Side-chain variants of a minibinder against bacterial gluconokinase

A helical isoleucine of gluconokinase, surrounded by aromatic and aliphatic side chains of the starting binder, marked one end of the site on this bacterial enzyme. From there the site ran across a cluster of aspartates to a helix bearing a glutamate and a leucine. The 68-residue binder laid its third helix along this surface. All structures and outcomes here were computed rather than measured, and real binding may differ.

Target sequence: MKKPRVVIVMGVSGSGKSTIGELLAERNGGVFHDADDFHPPANIAKMASGHPLDDEDRAPWLARLREEVVDATPAGKFTVLACSALKKTYREILGTRTGDVALVYLHGTAETLTERLSNRIGHFMKPGMLESQLATLEEPAADEGLNVSIEGTVDEILSSIESALGLHFPSQPTNSPT

Starting binder sequence: QEKWMISLKEFKKLIEKHKSVLEVTKVIMERNGLKDGNDFIKIYYYLRKLMRKLRKVNLKEMGEKKNQ

Folding the sequences together gives this model.
């Protein structure tokens, strides 16, 4: 299929996953889900106590996302999932090795992410949190997913994703007769 | 109707100030003198619902501005 059934939009907090993901779904006739809506109560309790989640905590959360979001999206439908998905093993659990689940990595330097957080409403990150997420991040390889810079406007980022995924728009094709 | 429930308008103000649903949950807990983890979980899920509603409202407003 030319259009993926599921697109996972990954990146650290402040990369714009939810904004980009929701707009991508809306522009392309899909449904948007935020992975943060799927934490089991035990994870919420652990975060409430100020403790970071570990991989044992993430396993049931990732399995729920795979079952209820990724595998639940039928052929011919389109879903966008925003999930930090910082490690390769998390992405594999979510199904990125299947041929119709695409991974989009929204990336930026620590300086760009910090500048963006300083200039926008909704500073999602405290200073130490960004460094922790960047230290955890296993950047996807070129054959694992699409790397998309967060430099530029929301429309530029969306157009880059849509062009790379083969999503067609009312804008004119770049093809010229040769 | 739980005493800690807030309007979408009040949630918008809190999320703009505190930056995350997790932090707003802590604020609501403190305001109401709540310490129980079960209350935290209930409030967190409620605020996640408000966040989804807020995003839908923001998307409509962006679409309306574009059409004007």
């Amino acid at each position: 299929m030319k259009k993926p059934r599921v697109v996972i939009v990954m990146g650290v907090s402040g990369s714009g996953k939810s904004t980009i993901g929701e707009l991508l779904a809306e522009r392309n006739g899909g449904v948007f889900h935020d992975a943060d809506d799927f934490h089991p109560p035990a994870n919420i309790a652990k975060m409430a106590s100020g403790h970071p989640l570990d991989d044992e905590d993430r396993a049931p959360w990732l399995a729920r996302l795979r079952e209820e979001v990724v595998d639940a999206t039928p052929a011919g439908k389109f879903t966008v999932l925003a999930c930090s998905a910082l490690k390769k093993t998390y992405r594999e659990i979510l199904g990125t090795r299947t041929g119709d689940v695409a991974l989009v990595y929204l990336h930026g330097t620590a300086e760009t992410l910090t500048e963006r957080l300083s200039n926008r409403i909704g500073h999602f990150m405290k200073p130490g949190m960004l460094e922790s997420q960047l230290a955890t991040l296993e950047e996807p390889a070129a054959d694992e997913g699409l790397n998309v810079s967060i430099e530029g406007t929301v429309d530029e980022i969306l157009s880059s994703i849509e062009s790379a995924l083969g999503l067609h728009f009312p804008s004119q094709p770049t093809n010229s007769p040769t | 109707q739980e005493k800690w429930m807030i309007s979408l308008k009040e949630f918008k103000k809190l999320i703009e100030k505190h930056k995350s649903v997790l932090e707003v949950t802590k604020v609501i807990m403190e305001r109401n003198g709540l310490k129980d983890g079960n209350d935290f979980i209930k409030i967190y899920y409620y605020l996640r619902k408000l966040m989804r509603k807020l995003r839908k409202v923001n998307l409509k407003e962006m679409g309306e501005k574009k059409n004007q």

Each variant was made from, and compared with, the best design so far, called the baseline. All edits were in the binder, and residues belong to the binder unless identified as the target's.

1. Phe40Tyr + Arg55Lys changed two positions in helix 3. Phe40 had rested on target Ile44 and Ala48, while Arg55 had hydrogen-bonded to target Ser18, lain against target Glu22 and formed a salt bridge with target Asp34. Predicted binding was reduced. The variant could not be placed reliably on the target, and the effect of the added hydroxyl could not be separated from that of the lost guanidinium group.

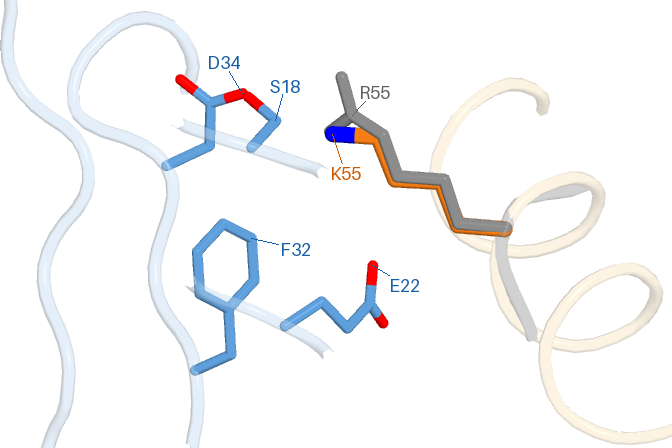
Arg55Lys, with the variant laid onto the baseline pose, showing the old side chain in gray, the new one in orange and target Ser18, Glu22, Phe32 and Asp34 in blue. Dashes in these pictures mark polar contacts in a single prediction; the text goes by what most predictions agree on, which may be fewer bonds.

2. Gly37Ile + Arg52Lys also fell in helix 3, where Gly37 had made no lasting contact and Arg52 had paired with target Asp37. This variant was predicted to bind far better and became the baseline. Ile37 now lay against target Ala45, and Lys52 kept the salt bridge. Isoleucine probably extended the nonpolar contact and may have steadied the helix relative to glycine, although neither edit was tested alone.

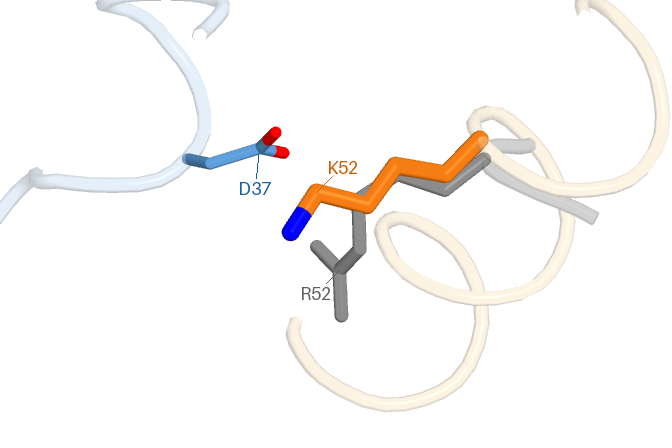
Arg52Lys beside target Asp37.

3. In Ile15Leu + Tyr44Phe + Leu59Pro, Ile15 of helix 1 had had no regular target partner. In helix 3, Tyr44 had touched target Ile44, and Leu59 had touched target Glu22 and Leu23. Predicted binding was greatly reduced, and no dependable complex emerged. Proline, which lacks the backbone NH that a helix uses for hydrogen bonding, was a plausible cause, but the other edits may have contributed.

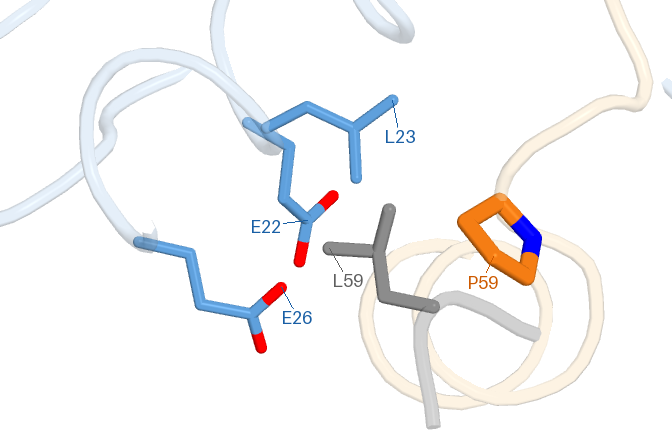
Leu59Pro with target Glu22, Leu23 and Glu26.

4. Lys19Arg + Phe40Tyr replaced a loop lysine that had touched target His123 and the phenylalanine on target Ile44 and Ala48. Predicted binding was essentially unchanged, and the baseline stayed. Arg19 hydrogen-bonded to the backbone of target Arg120 and leaned on target Phe124, while Tyr40 kept both of phenylalanine's partners. Tyrosine thus appeared to be tolerated, which pointed to Arg55Lys as the likelier liability in variant 1.

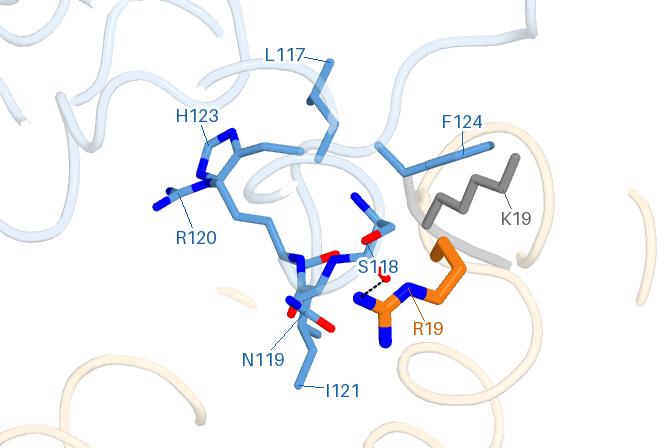
Lys19Arg near target Arg120, Ile121, His123 and Phe124.

5. Ile37Tyr + Lys66Glu altered the isoleucine on target Ala45 and a lysine in the C-terminal loop, which had paired with target Asp155 while lying near the like charge of target Arg27. The variant was predicted to bind much worse, and its position on the target was uncertain. Tyrosine may have been too bulky for the spot, or glutamate may have been repelled by target Asp155.

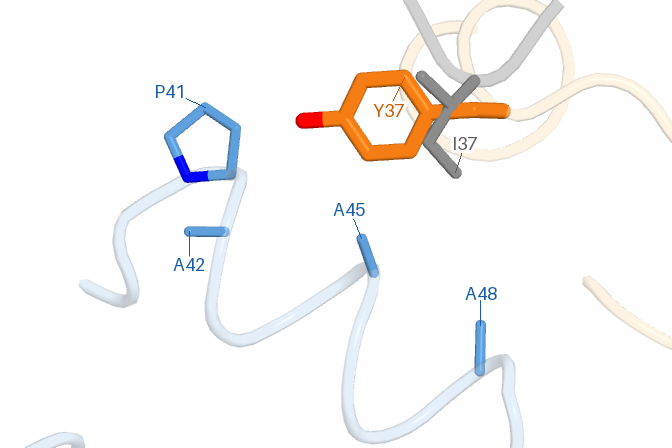
Ile37Tyr with target Pro41, Ala42, Ala45 and Ala48.

6. Arg48Lys was a single edit in the middle of helix 3, where arginine had formed salt bridges with target Asp34 and Asp37 and lain against target Asp36. Predicted binding was sharply reduced, with no reliable placement of the binder. Positive charge alone was evidently insufficient. The broad guanidinium group can probably span neighbouring carboxylates in a way that lysine's single amino group cannot.

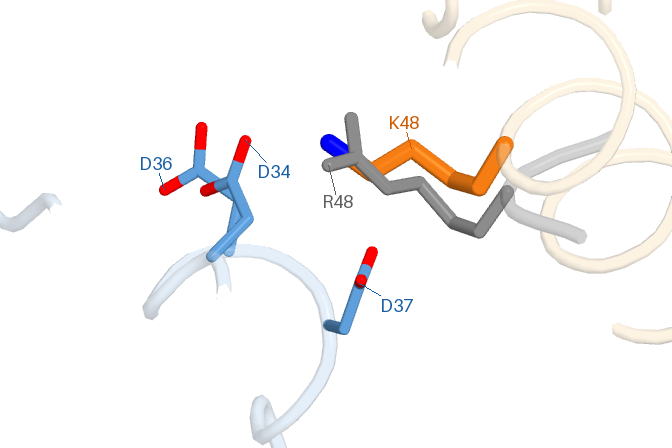
Arg48Lys with target Asp34, Asp36 and Asp37.

7. Lys65Leu changed a residue of the C-terminal loop that had made no persistent contact. It left predicted binding about the same and was not adopted. Leu65 likewise found no steady partner, which probably explained the neutral result. Elsewhere, Lys19 lost its contact with target His123 at no apparent cost.

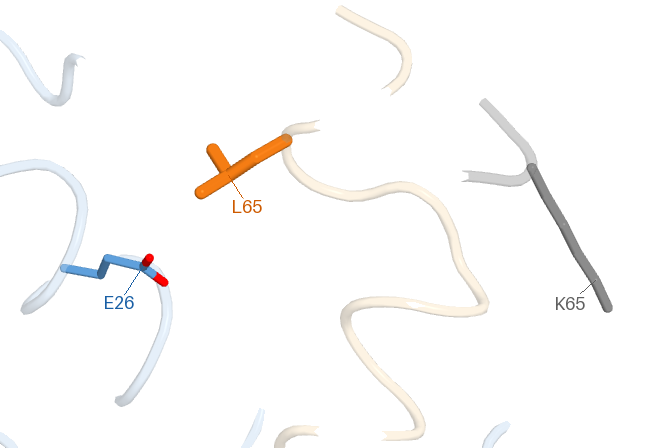
Lys65Leu near target Glu26, with the baseline binder laid onto the variant's pose.

8. Arg55Lys was made alone, at a position where the baseline's arginine had touched target Ser18 and formed salt bridges with target Glu22 and Asp34. The variant was predicted to bind far worse and gave no trustworthy arrangement of the complex. This supported the reading of variant 1, and suggested that arginine's length and multiple hydrogen-bond donors suited these scattered polar groups.

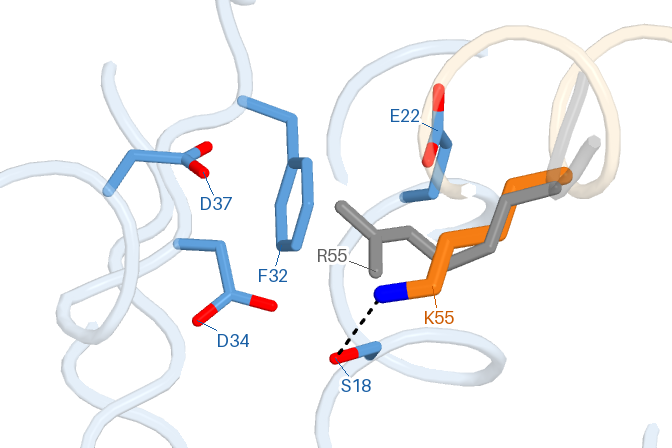
Arg55Lys among target Ser18, Glu22, Phe32, Asp34 and Asp37.

9. Leu59Lys replaced the helix 3 leucine that had lain across target Glu22 and Leu23. Predicted binding was greatly reduced. Lys59 held no stable contact, although the target glutamate offered an opposite charge. Because lysine is comfortable in helices, lost nonpolar packing was the likely cause, and it could also have contributed with proline in variant 3.

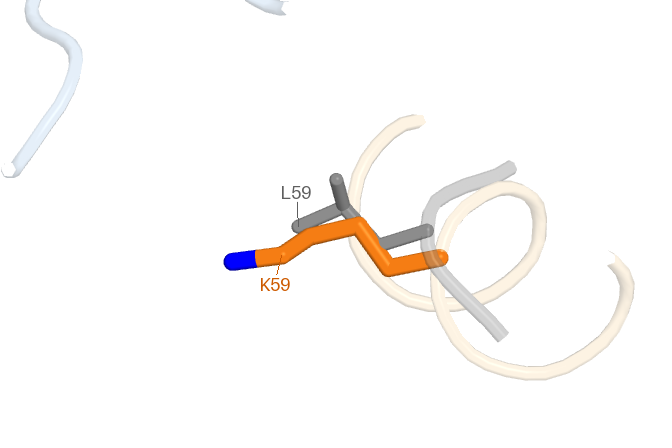
Leu59Lys, with the baseline binder laid onto the variant's pose and no target residue near enough to draw.

10. Lys17Arg + Tyr45Lys + Lys66Asn spanned the binder. Lys17 in helix 1 had lacked a steady partner, Tyr45 in helix 3 had hydrogen-bonded to the backbone of target His39 and covered target Ile44, and Lys66 had paired with target Asp155. A large reduction in predicted binding followed, and the binder shifted on the target. Arg17 remained unengaged, Lys45 only grazed target Pro41 and Ile44, and Asn66 scarcely reached target Asp155. Losing the tyrosine's contacts, the salt bridge or both could have been responsible.

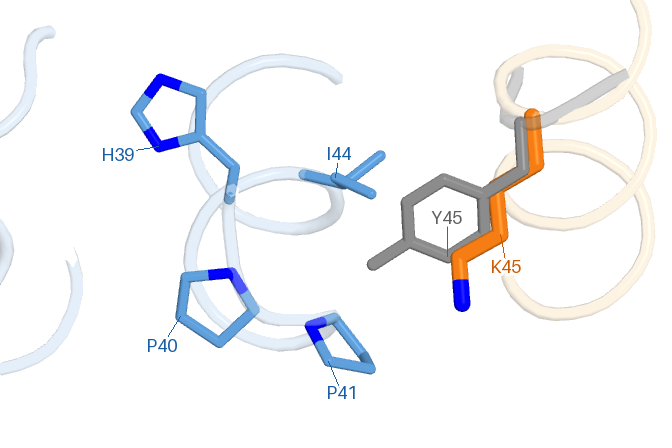
Tyr45Lys with target His39, Pro40, Pro41 and Ile44.

11. Lys17Glu + Lys19Gly + Lys65Leu replaced three lysines, of which only Lys19 had held a steady contact, with target His123. Predicted binding was improved, and all three edits entered the baseline. Glu17 brushed target Phe124, while Gly19 and Leu65 had no regular partners, so the contacts did not explain the gain. Since Lys65Leu alone had been neutral, the edits at the end of helix 1 and in the following loop were probably involved.

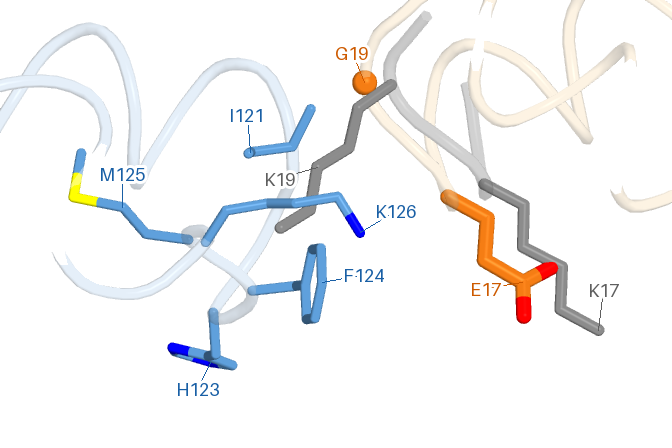
Lys19Gly and Lys17Glu near target Ile121, His123, Phe124, Met125 and Lys126.

12. His18Leu + Leu22Tyr + Lys26Leu involved the first two helices. Leu22 had rested on target Met47, whereas His18 had only skimmed target Phe124 and Lys126, and Lys26 had skimmed target Met47 and Ala48. The variant was predicted to bind much worse and could not be positioned with confidence. Crowding of the target methionine by the larger tyrosine was one possible reason, but no edit was isolated.

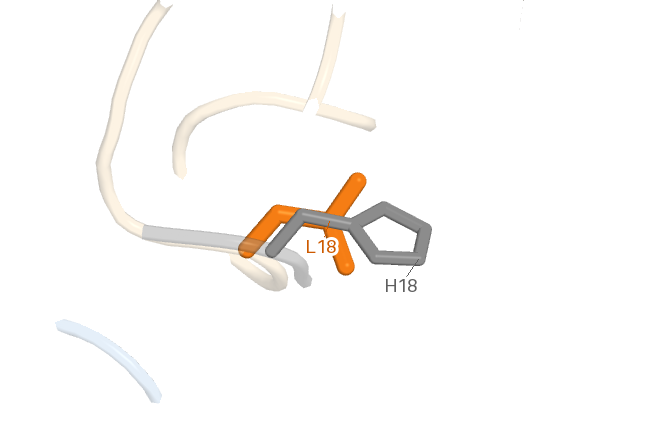
His18Leu, with the variant laid onto the baseline pose and no target residue near enough to draw.

13. Tyr44Met exchanged one of the helix 3 rings that had pressed against target Ile44. Predicted binding was strongly reduced, and no well-defined complex resulted. A flexible nonpolar chain apparently could not stand in for the flat, rigid phenol. Whether the hydroxyl mattered remained open, because phenylalanine had been tried only alongside other edits, in variant 3.

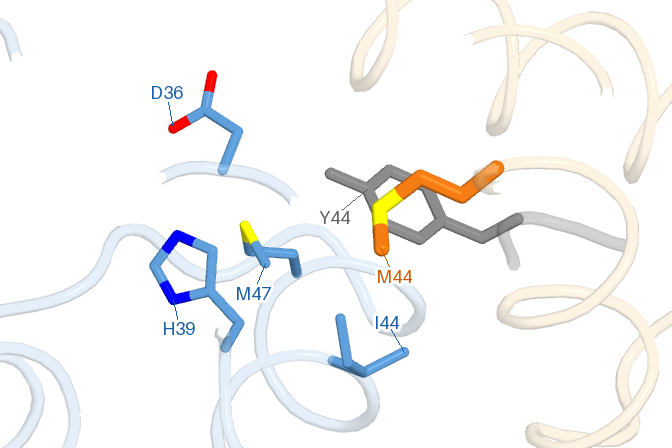
Tyr44Met with target Asp36, His39, Ile44 and Met47.

14. Tyr45Lys + Met62Lys changed the tyrosine that had engaged the target's His39 backbone and Ile44, together with a methionine late in helix 3 that had lightly touched target Leu23 and Val154. This variant was predicted to bind far worse. Lys45 kept only a marginal contact with target Ile44, and Lys62 had no lasting one. Tyr45Lys was shared with variant 10, which suggested, without proving it, that the tyrosine's ring and hydrogen bond were important.

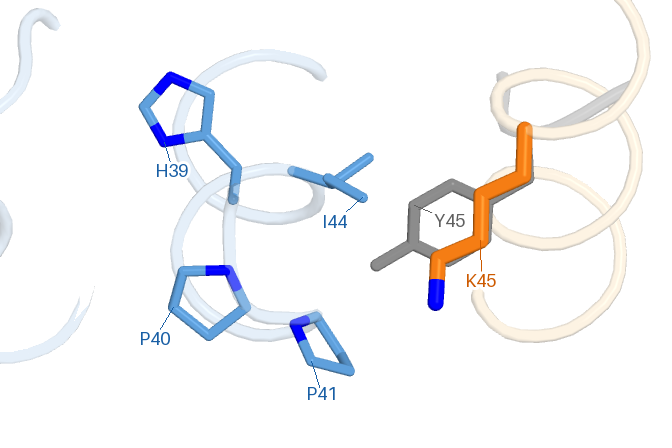
Tyr45Lys beside target His39, Pro40, Pro41 and Ile44.

15. Phe40Ile + Arg48Asn + Arg55Tyr ran along helix 3. Phe40 had covered target Ile44 and Ala48, Arg48 had bridged target Asp34 and Asp37, and Arg55 had met target Ser18 and Asp34. Predicted binding was greatly reduced, leaving the binder's placement unresolved. Removing both charges facing the acidic cluster was a likely cause, given the sensitivity of these positions in variants 6 and 8. The effect of Phe40Ile could not be judged.

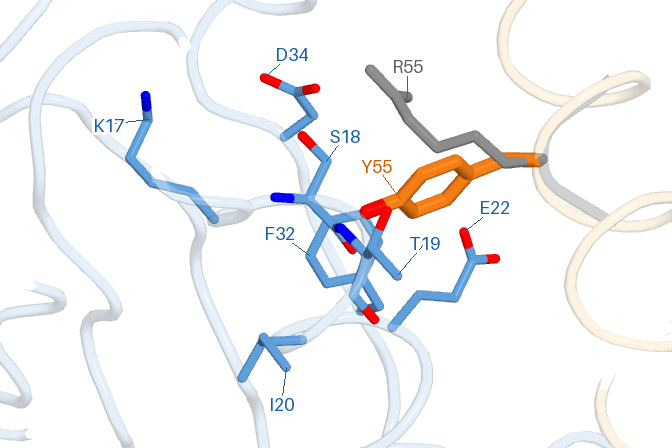
Arg55Tyr near target Ser18, Glu22, Phe32 and Asp34, with the variant laid onto the baseline pose.

16. Glu64Leu replaced a glutamate in the C-terminal loop that had had no consistent contact. The variant was predicted to bind better and became the baseline. Leu64 settled against target Leu23 and Val154, and the previously idle Leu65 now met target Leu23 and Glu26. The new leucine probably drew the loop onto the nonpolar patch beside Leu59, and removing a negative charge near an acidic surface may also have helped.

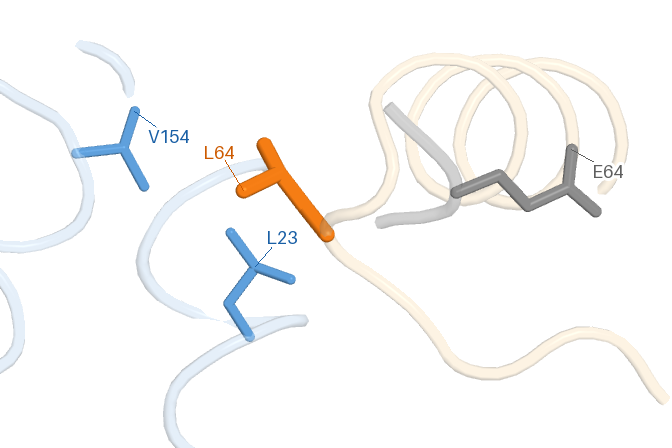
Glu64Leu with target Leu23 and Val154, the baseline binder being laid onto the variant's pose.

17. In Glu17Lys + Thr25Ile + Arg55Lys, Glu17 had just reached target Gly122, and Thr25 in helix 2 had been unengaged. Arg55 had lain against target Ser18 and Phe32 and paired with target Glu22. Predicted binding was reduced. Lys17 and Ile25 made no steady contacts, while Lys55 hydrogen-bonded to target Ser18 but lost the arginine's other partners. A new hydrogen bond from Tyr44 to the backbone of target Asp36 did not make up the difference. Arg55Lys was again the probable cause, although the reversal at position 17 may have contributed.

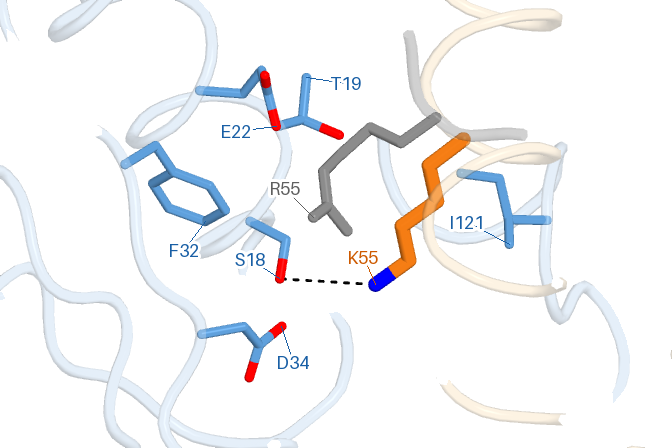
Arg55Lys with target Ser18, Thr19, Glu22, Phe32, Asp34 and Ile121.

18. Glu23Gln neutralized a helix 2 residue that had formed a salt bridge with target Lys126. Predicted binding was effectively unchanged, and the baseline was kept. Gln23 made no lasting contact, so the salt bridge seemed to contribute little, as is common for ion pairs exposed to water.

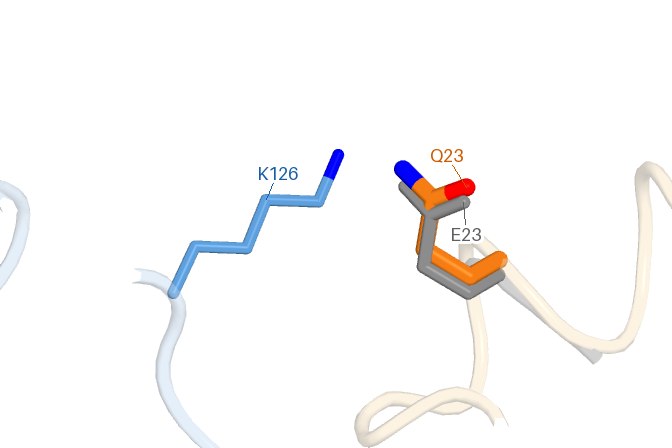
Glu23Gln beside target Lys126.

The best design overall was variant 16, which carried Lys17Glu + Lys19Gly + Gly37Ile + Arg52Lys + Glu64Leu + Lys65Leu. It was predicted to bind far better than the starting design, and its interface was modelled with confidence.

Final binder sequence: QEKWMISLKEFKKLIEEHGSVLEVTKVIMERNGLKDINDFIKIYYYLRKLMKKLRKVNLKEMGLLKNQ

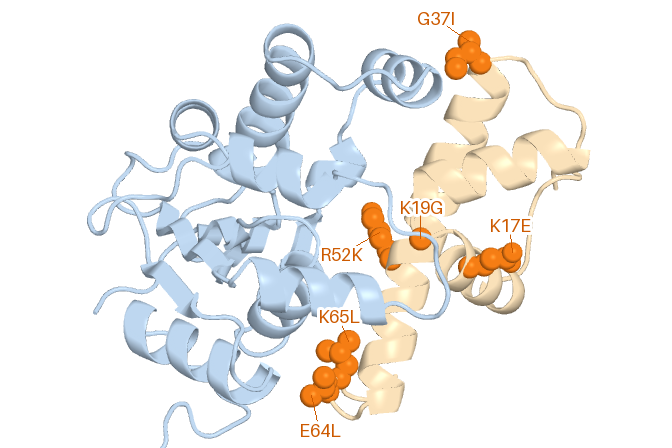
The final complex, with the target in pale blue, the binder in pale orange and the side chains that differ from the start as orange spheres.

Taken together, the predictions favored a helix with nonpolar contacts at both ends and positive charge between them. Around target Ile44, they favored tyrosines at binder positions 44 and 45, the latter also reaching the backbone of target His39. These were accompanied by Ile41, which was never varied, by phenylalanine or tyrosine at 40, and by isoleucine at 37 against target Ala45. Facing target Asp34, Asp37 and Glu22, the preference was specifically for arginine at 48 and 55, whereas lysine served at 52 and at the untested position 56. At the far end, leucines at 59 and 64, joined by Leu65, covered the patch around target Leu23 and Val154.

The predictions disfavored lysine at 48, 55 or 59 and methionine at 44. On the weaker evidence of combined edits, they also argued against lysine at 45, proline within helix 3, tyrosine at 22 or 37, and replacing Lys66. Peripheral contacts from positions 19 and 23 to the target's loop appeared dispensable for predicted binding.